The target was an archaeal protein of the DsrE family. The site considered here spanned two helical stretches of its surface and a short loop following the first of them.

Target sequence: MPGALYLLLSGPADAGRALELLRLAESQAGSGDHGVAVLLQGDAVAWLAGGDSDEATGAPLAEAQSTLQVISELGGAVFACSHSLAERGIVPALKVREALAPQRVSQAIARGWQVISG

Starting minibinder, 72 residues: SKAALRRKMKKKRKIIKKVSKFIKRLAAKKKAGKASEDERKELSRSKRARRIASTTYARNSTAYAILEALGL

In silico complex, binder last:
Amino acid sequence: MPGALYLLLSGPADAGRALELLRLAESQAGSGDHGVAVLLQGDAVAWLAGGDSDEATGAPLAEAQSTLQVISELGGAVFACSHSLAERGIVPALKVREALAPQRVSQAIARGWQVISG
Amino acid sequence: SKAALRRKMKKKRKIIKKVSKFIKRLAAKKKAGKASEDERKELSRSKRARRIASTTYARNSTAYAILEALGL
């Protein structure tokens, strides 16, 4: 059955947009009606950054990481663009699968999946 | 359809069982004062996932029962 690939492009500078897409992905993973994958690309890979940013000023980061982990617990897949990570020097603080974003998107399209970006 | 609902319910039951096992282990560790900050966060996330999956299971179970009552 075709699923949905949630292509997250919005980084912490546009946290509201990013969190809305992640909440939609979480809701779909919870329903179990279709496969769900999230692919973080570009500035959005910053949501995977570690360090000491989970203080009050890091609340959007904490919520994004929590939502990604819940998506994974509900059976969703979480991918991060390897090029985007390398370009920004980010080592993921979450368990994610590294992928080349064009290849992952092409695979989703070939499988008949919907691609939803934000 | 009843077949689709059964498949969804089976998937959700598997998730609930797996997550409940992790919650039980982590909750016991937390109660003993041995859970790290990361483990306490993971416990909270697992409880959220279980809550979401259980709500879906209950909804699907009700839909299944209605179809049974209608002979469909």

All structures and effects on binding described here were predicted by computation, and none was measured. Each mutant was made from the running best, initially the starting design, and compared with it. Substitutions were always in the binder.

Changing arginine 45 to aspartate, in the binder's second helix, was predicted to impair binding. Neither the starting design nor the mutant could be placed reliably on the target, so no contacts were available to explain the difference.

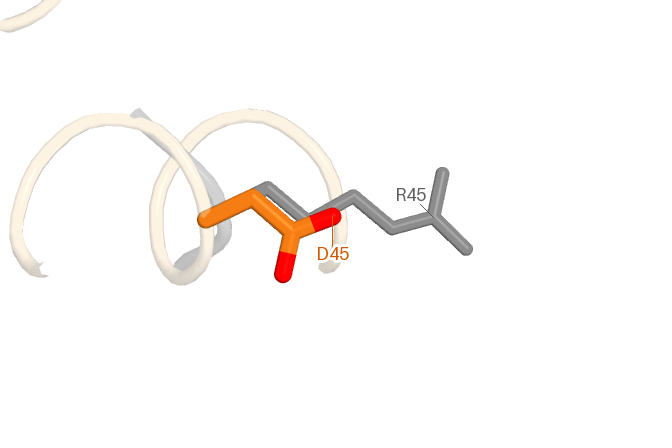
Arginine 45 to aspartate, with the old binder superposed on the new pose and the old side chain gray and the new one orange; target residues, blue in other close-ups, were too distant to draw. These views use one predicted model apiece and draw its polar contacts as dashes; a bond that most other predictions lack is treated as absent in the text.

Substitution of lysine 12 to aspartate, in the first helix, also gave weaker predicted binding. The charge reversal left the binder without a defined position on the target.

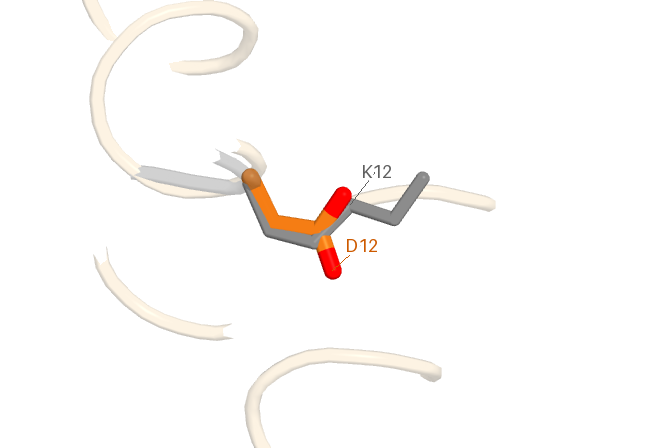
Lysine 12 to aspartate, with the old binder superposed on the new pose and no target residue near enough to draw.

The alanine 53 to valine mutant came out behind in the prediction. Branched valine generally suits a helix less well than alanine, which may have mattered in the second helix, but there was still no dependable interface to inspect.

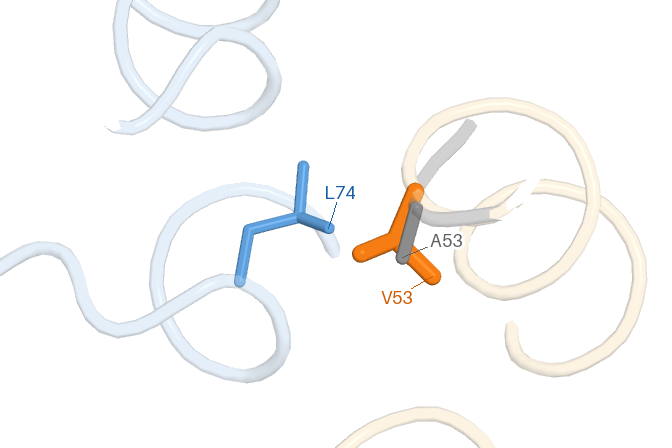
Alanine 53 to valine, with target Leu74.

Changing lysine 41 to arginine left predicted binding about the same. This second-helix substitution preserved the positive charge, the binder's placement stayed uncertain, and the starting design remained the running best.

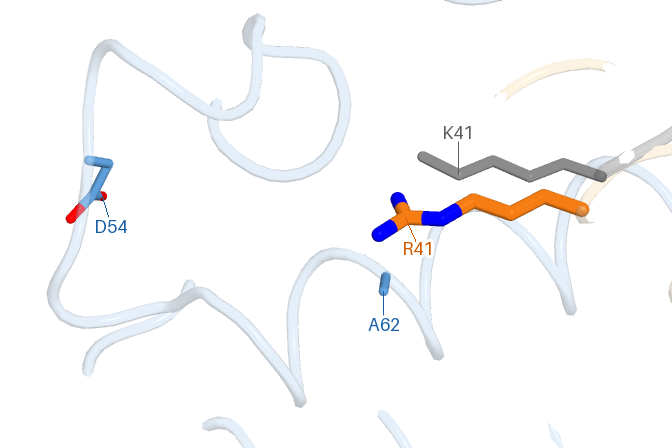
Lysine 41 to arginine, with target Asp54 and Ala62.

Substitution of glutamate 42 to arginine made predicted binding far stronger, and the mutant became the running best. The binder now adopted a well-defined pose, in which Arg42, on the second helix, lay against target Gln69 and formed a salt bridge with target Glu73. A glutamate here would probably have been repelled by that acidic residue, whereas arginine offered both a complementary charge and a long side chain for packing.

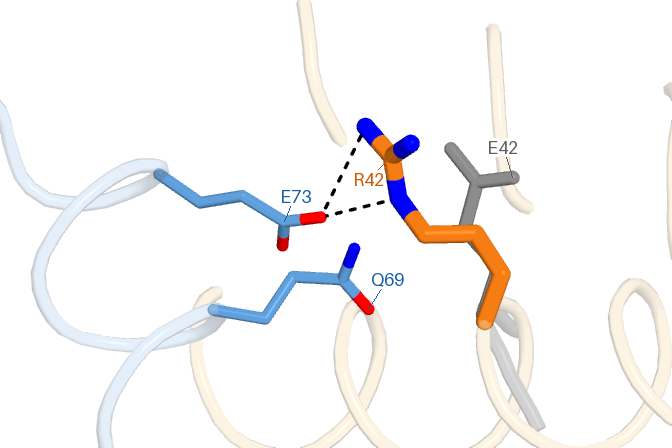
Glutamate 42 to arginine, with target Gln69 and Glu73.

The arginine 48 to tyrosine mutant was inferior by the score. From the second helix, Arg48 had formed salt bridges with target Glu26 and Glu63, hydrogen-bonded to Thr67 and rested on Val70. Tyrosine kept the Val70 contact and hydrogen-bonded to Glu26, but its neutral ring could not replace the charge pairing, a likely reason for the decline. Elsewhere, binder Arg42 lost its salt bridge, and binder Arg45 and Ile52 no longer packed against target Gln69 and Glu26, respectively.

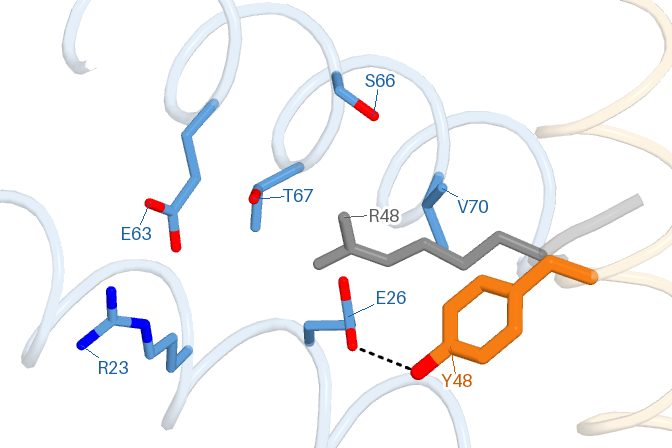
Arginine 48 to tyrosine, with target Arg23, Glu26, Glu63, Ser66, Thr67 and Val70.

Arginine 45 to aspartate, now made in the presence of Arg42, was predicted to improve binding and was carried forward. Arg45 had packed against and hydrogen-bonded to target Ser66 and Gln69; aspartate kept all of this except the hydrogen bond to Gln69. Binder Arg48 gained a hydrogen bond to target Ser66 and gave up its salt bridge with Glu63. An acid between Arg42 and Arg48 may have eased the crowding of positive charge on this helical face. The same substitution had been unfavorable in the starting design, so its value depended on the surrounding sequence.

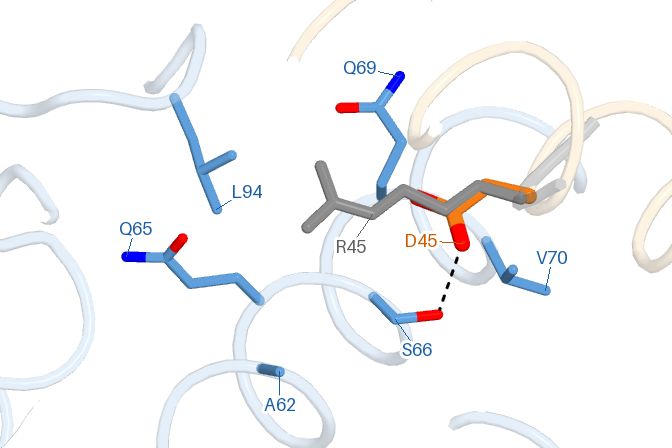
Arginine 45 to aspartate, with target residues including Ser66, Gln69 and Val70.

Lengthening aspartate 45 to glutamate weakened predicted binding. The residue's own contacts with target Ser66 and Gln69 were unchanged, but binder Arg48 exchanged its hydrogen bond to Ser66 for one to target Thr67 and regained the Glu63 salt bridge. The extra methylene may have acted through this neighbor, although the contacts gave no clear explanation.

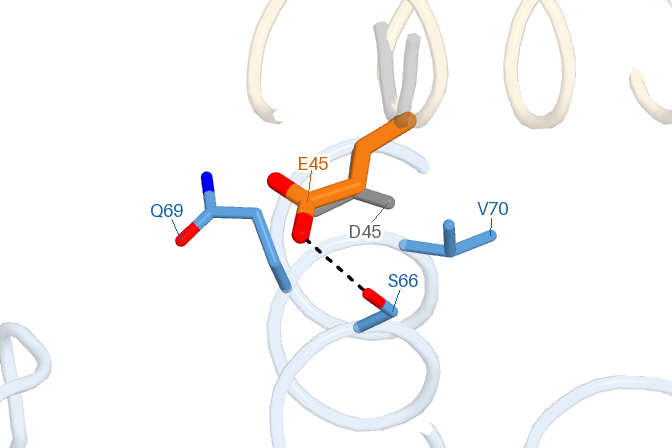
Aspartate 45 to glutamate, with target Ser66, Gln69 and Val70.

The lysine 8 to isoleucine mutant came out level with the running best in the prediction and was not retained. This first-helix position traded a salt bridge with Asp33 in the target loop for packing against the adjacent Gly32, while binder Arg48 lost its hydrogen bond to target Ser66. The new nonpolar contact may have roughly offset these losses.

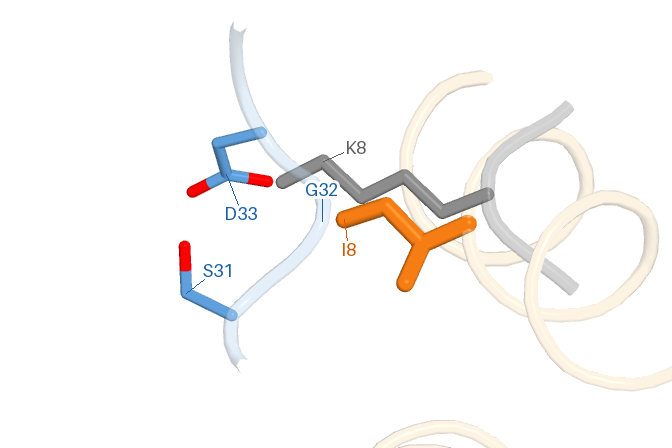
Lysine 8 to isoleucine, with target Ser31, Gly32 and Asp33.

Changing threonine 56 to leucine was predicted to impair binding severely. Thr56, in the second helix, had hydrogen-bonded to the backbone of target Gly30 and sat against Ser31. Leucine contacted Gly30 but had no hydroxyl to offer it. Binder Ile52 also lost contact with Gly30, and a hydrogen bond from binder Lys12 moved from the backbone of target Ala29 to that of Ser31. The exposed backbone at the end of this target helix appeared to suit a small polar partner better than a bulky hydrophobic one.

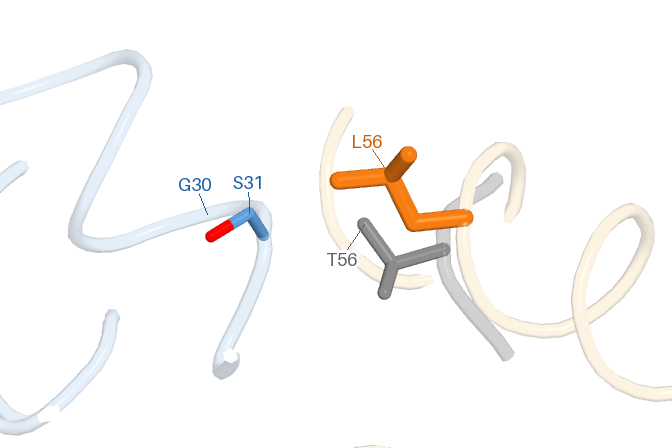
Threonine 56 to leucine, with target Gly30 and Ser31.

Substitution of lysine 11 to glutamine made no appreciable difference to predicted binding, and the running best stood. Lys11, in the first helix, had no persistent contact with the target, and glutamine only grazed target Gly32, consistent with a peripheral position. The salt bridge between binder Arg42 and target Glu73 disappeared without evident cost.

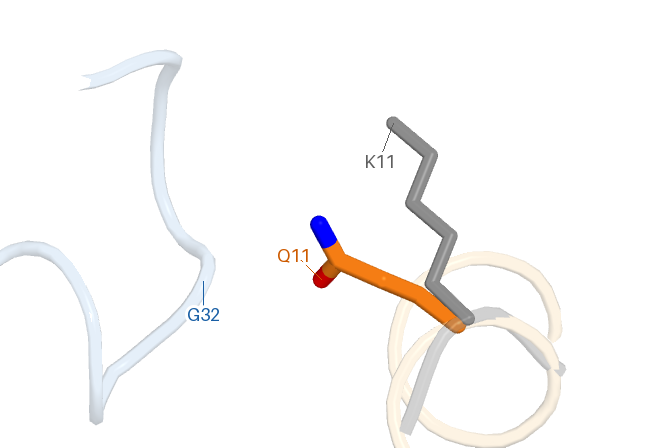
Lysine 11 to glutamine, with target Gly32.

The arginine 48 to valine mutant fell far behind in the prediction. Arg48 had paired with target Glu26, hydrogen-bonded to Ser66 and lain across Val70; with valine, the binder could no longer be positioned reliably. Together with the tyrosine mutant, this suggested that the position needed arginine's reach and positive charge, and that packing alone was insufficient.

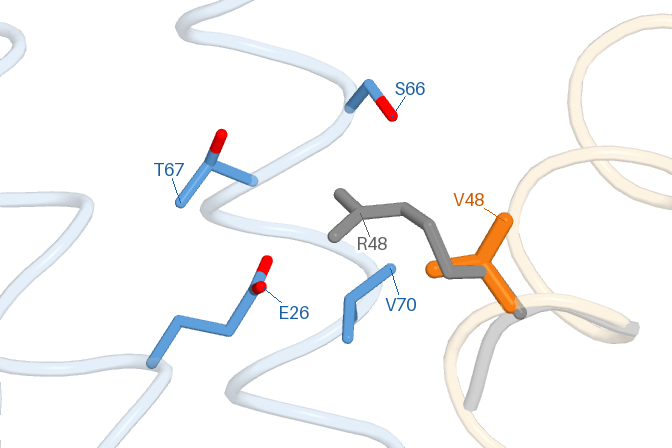
Arginine 48 to valine, superposed on the earlier design's pose, with target Glu26, Ser66, Thr67 and Val70.

A mutant combining lysine 8 to isoleucine, lysine 11 to glutamine and glutamate 37 to lysine was superior by the score and became the running best. As before, Ile8 lay against target Gly32 in place of the Asp33 salt bridge, Gln11 brushed Gly32, and binder Arg48 lost its hydrogen bond to target Ser66. Position 37, in the second helix, made no lasting target contact as either residue. The first two substitutions had been neutral singly, and Lys37 may have restored some long-range attraction to the acidic target. It was never tested alone, however, so the gain could be assigned only to the combination.

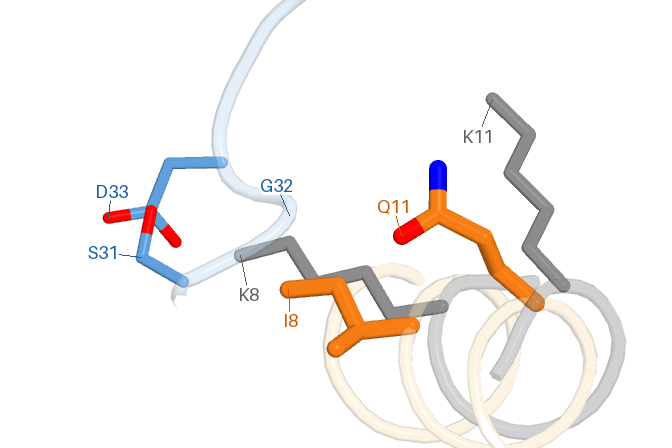
Lysine 8 to isoleucine and lysine 11 to glutamine, with target Ser31, Gly32 and Asp33.

Changing isoleucine 8 to glutamate, lysine 12 to histidine and aspartate 45 to glycine together made predicted binding far weaker. Ile8 had contacted target Gly32, Lys12 had hydrogen-bonded to the backbone of target Ala29 and Gly30, and Asp45 had engaged target Ser66 and Gln69. The mutant had no trustworthy binding geometry. An acid near target Asp33, a shorter donor at position 12 and a flexible glycine within a helix could each have contributed.

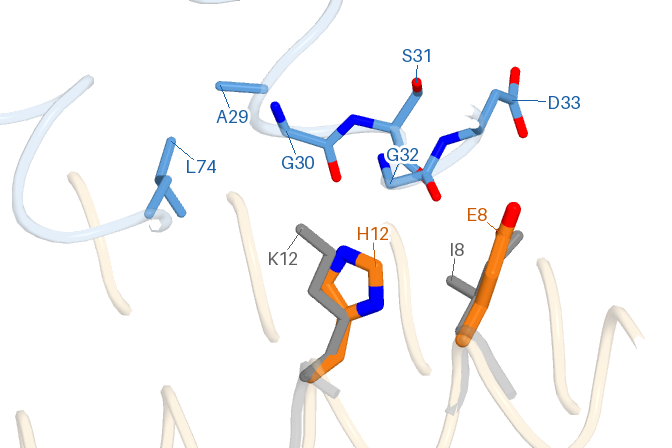
Lysine 12 to histidine and isoleucine 8 to glutamate, superposed on the earlier design's pose, with target Ala29 through Asp33 and Leu74.

The arginine 42 to lysine mutant was greatly inferior by the score. Arg42 had rested on target Gln69 and paired with Glu73, whereas with lysine the complex became ill-defined. Positive charge alone was apparently not enough, and the flat guanidinium group of arginine, with its longer reach and broader hydrogen-bonding capacity, probably mattered as well.

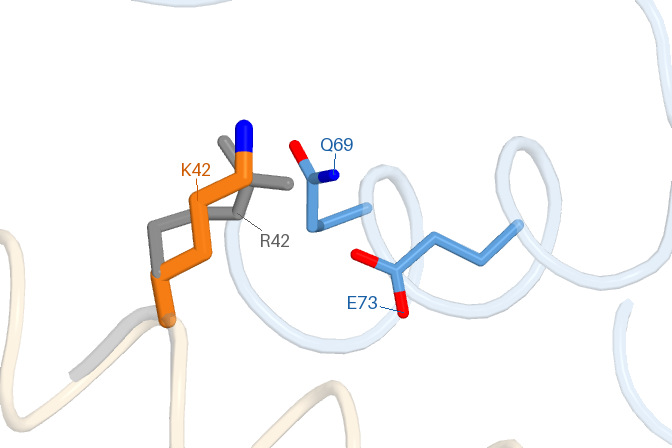
Arginine 42 to lysine, superposed on the earlier design's pose, with target Gln69 and Glu73.

Together, glutamine 11 to glutamate, lysine 12 to glutamine and isoleucine 15 to valine were predicted to impair binding greatly. These first-helix residues had, respectively, skimmed target Gly32, bonded to the Ala29 and Gly30 backbone, and packed against Leu74. No reliable pose remained. Less positive charge and a smaller hydrophobic side chain were both plausible causes, but their effects could not be separated.

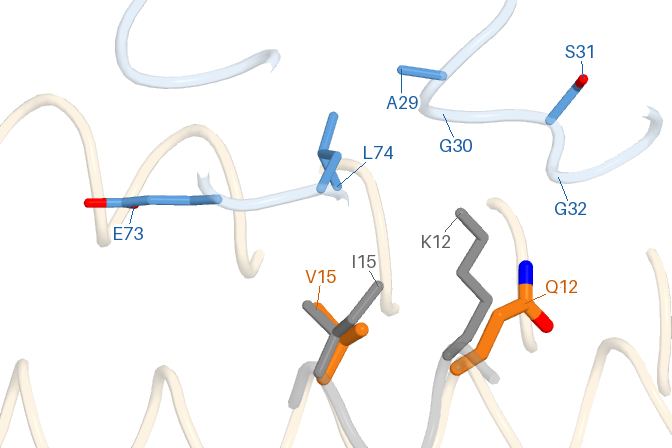
Lysine 12 to glutamine and isoleucine 15 to valine, superposed on the earlier design's pose, with target Ala29 through Gly32, Glu73 and Leu74.

The mutant carrying isoleucine 8 to methionine, glutamine 11 to lysine and aspartate 45 to glutamate came out far behind in the prediction. Met8 contacted target Asp33 instead of Gly32, Lys11 had no stable partner, and Glu45 preserved the contacts with target Ser66 and Gln69. Binder Arg48 again engaged target Glu63 and Thr67, while binder Lys12 lost its hydrogen bond to target Ala29. Glu45 had been unfavorable on its own and probably contributed, although its share of this larger decline was unresolved.

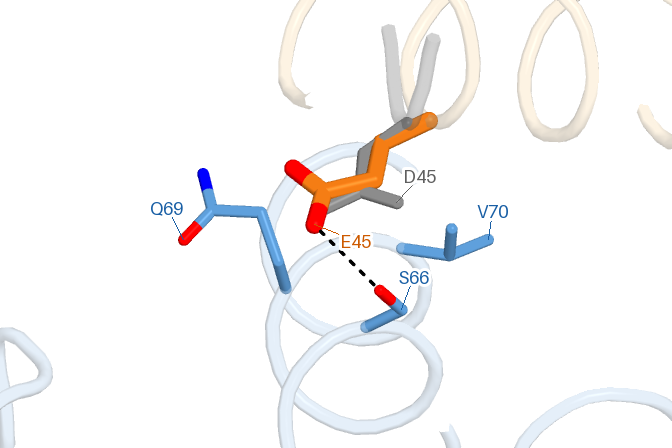
Aspartate 45 to glutamate, with target Ser66, Gln69 and Val70.

With isoleucine 8 to leucine, lysine 12 to glutamate and serine 46 to aspartate, predicted binding was much weaker. Ile8 and Lys12 had met the target around Ala29 to Gly32, and Ser46, on the second helix, had hydrogen-bonded to target Glu73. The mutant's placement was uncertain. Glu12 could not readily donate hydrogen bonds to backbone carbonyls, and Asp46 would be expected to repel Glu73, but this mutant isolated neither effect.

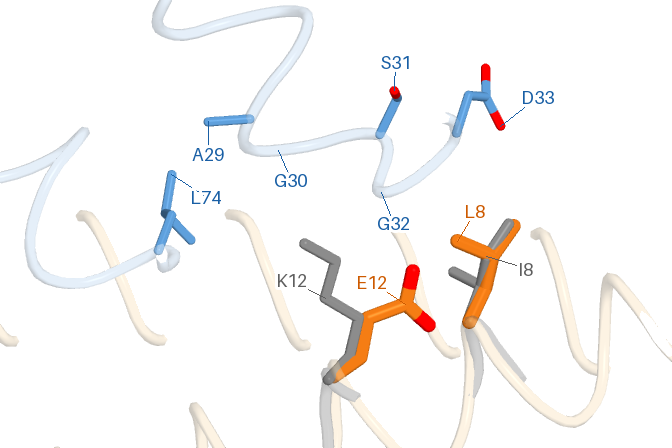
Lysine 12 to glutamate and isoleucine 8 to leucine, superposed on the earlier design's pose, with target Ala29 through Asp33 and Leu74.

The best design of the series carried lysine 8 to isoleucine, lysine 11 to glutamine, glutamate 37 to lysine, glutamate 42 to arginine and arginine 45 to aspartate. Its predicted binding was far stronger than that of the starting design, and its interface was modelled with confidence.

Final sequence: SKAALRRIMKQKRKIIKKVSKFIKRLAAKKKAGKASKDERKRLSDSKRARRIASTTYARNSTAYAILEALGL

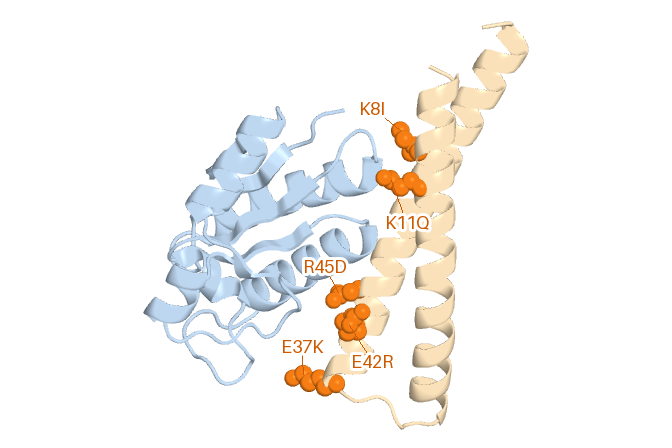
The whole final complex, with the target in pale blue, the binder in pale orange and the side chains that differed from the start as orange spheres.

Overall, the predictions favored arginines at binder positions 42 and 48, facing target Glu73 and Glu26 and lying against Gln69 and Val70. With these in place, aspartate was preferred to arginine or glutamate at position 45, beside target Ser66. The target backbone at Ala29 and Gly30 was met by hydrogen-bond donors, a long lysine at position 12 and a small threonine at position 56. Binder Ile15, Ala49 and Ile52 formed a nonpolar patch around target Leu74, and Ser46 bonded to target Glu73, although none of these was varied alone. At the edge, position 8 accepted lysine or isoleucine and position 11 lysine or glutamine, with Ile8 and Gln11 favored in combination with Lys37. The predictions disfavored replacing either key arginine, even with lysine at position 42, putting a bulky hydrophobic residue at position 56, and every mutant that gave up Lys12.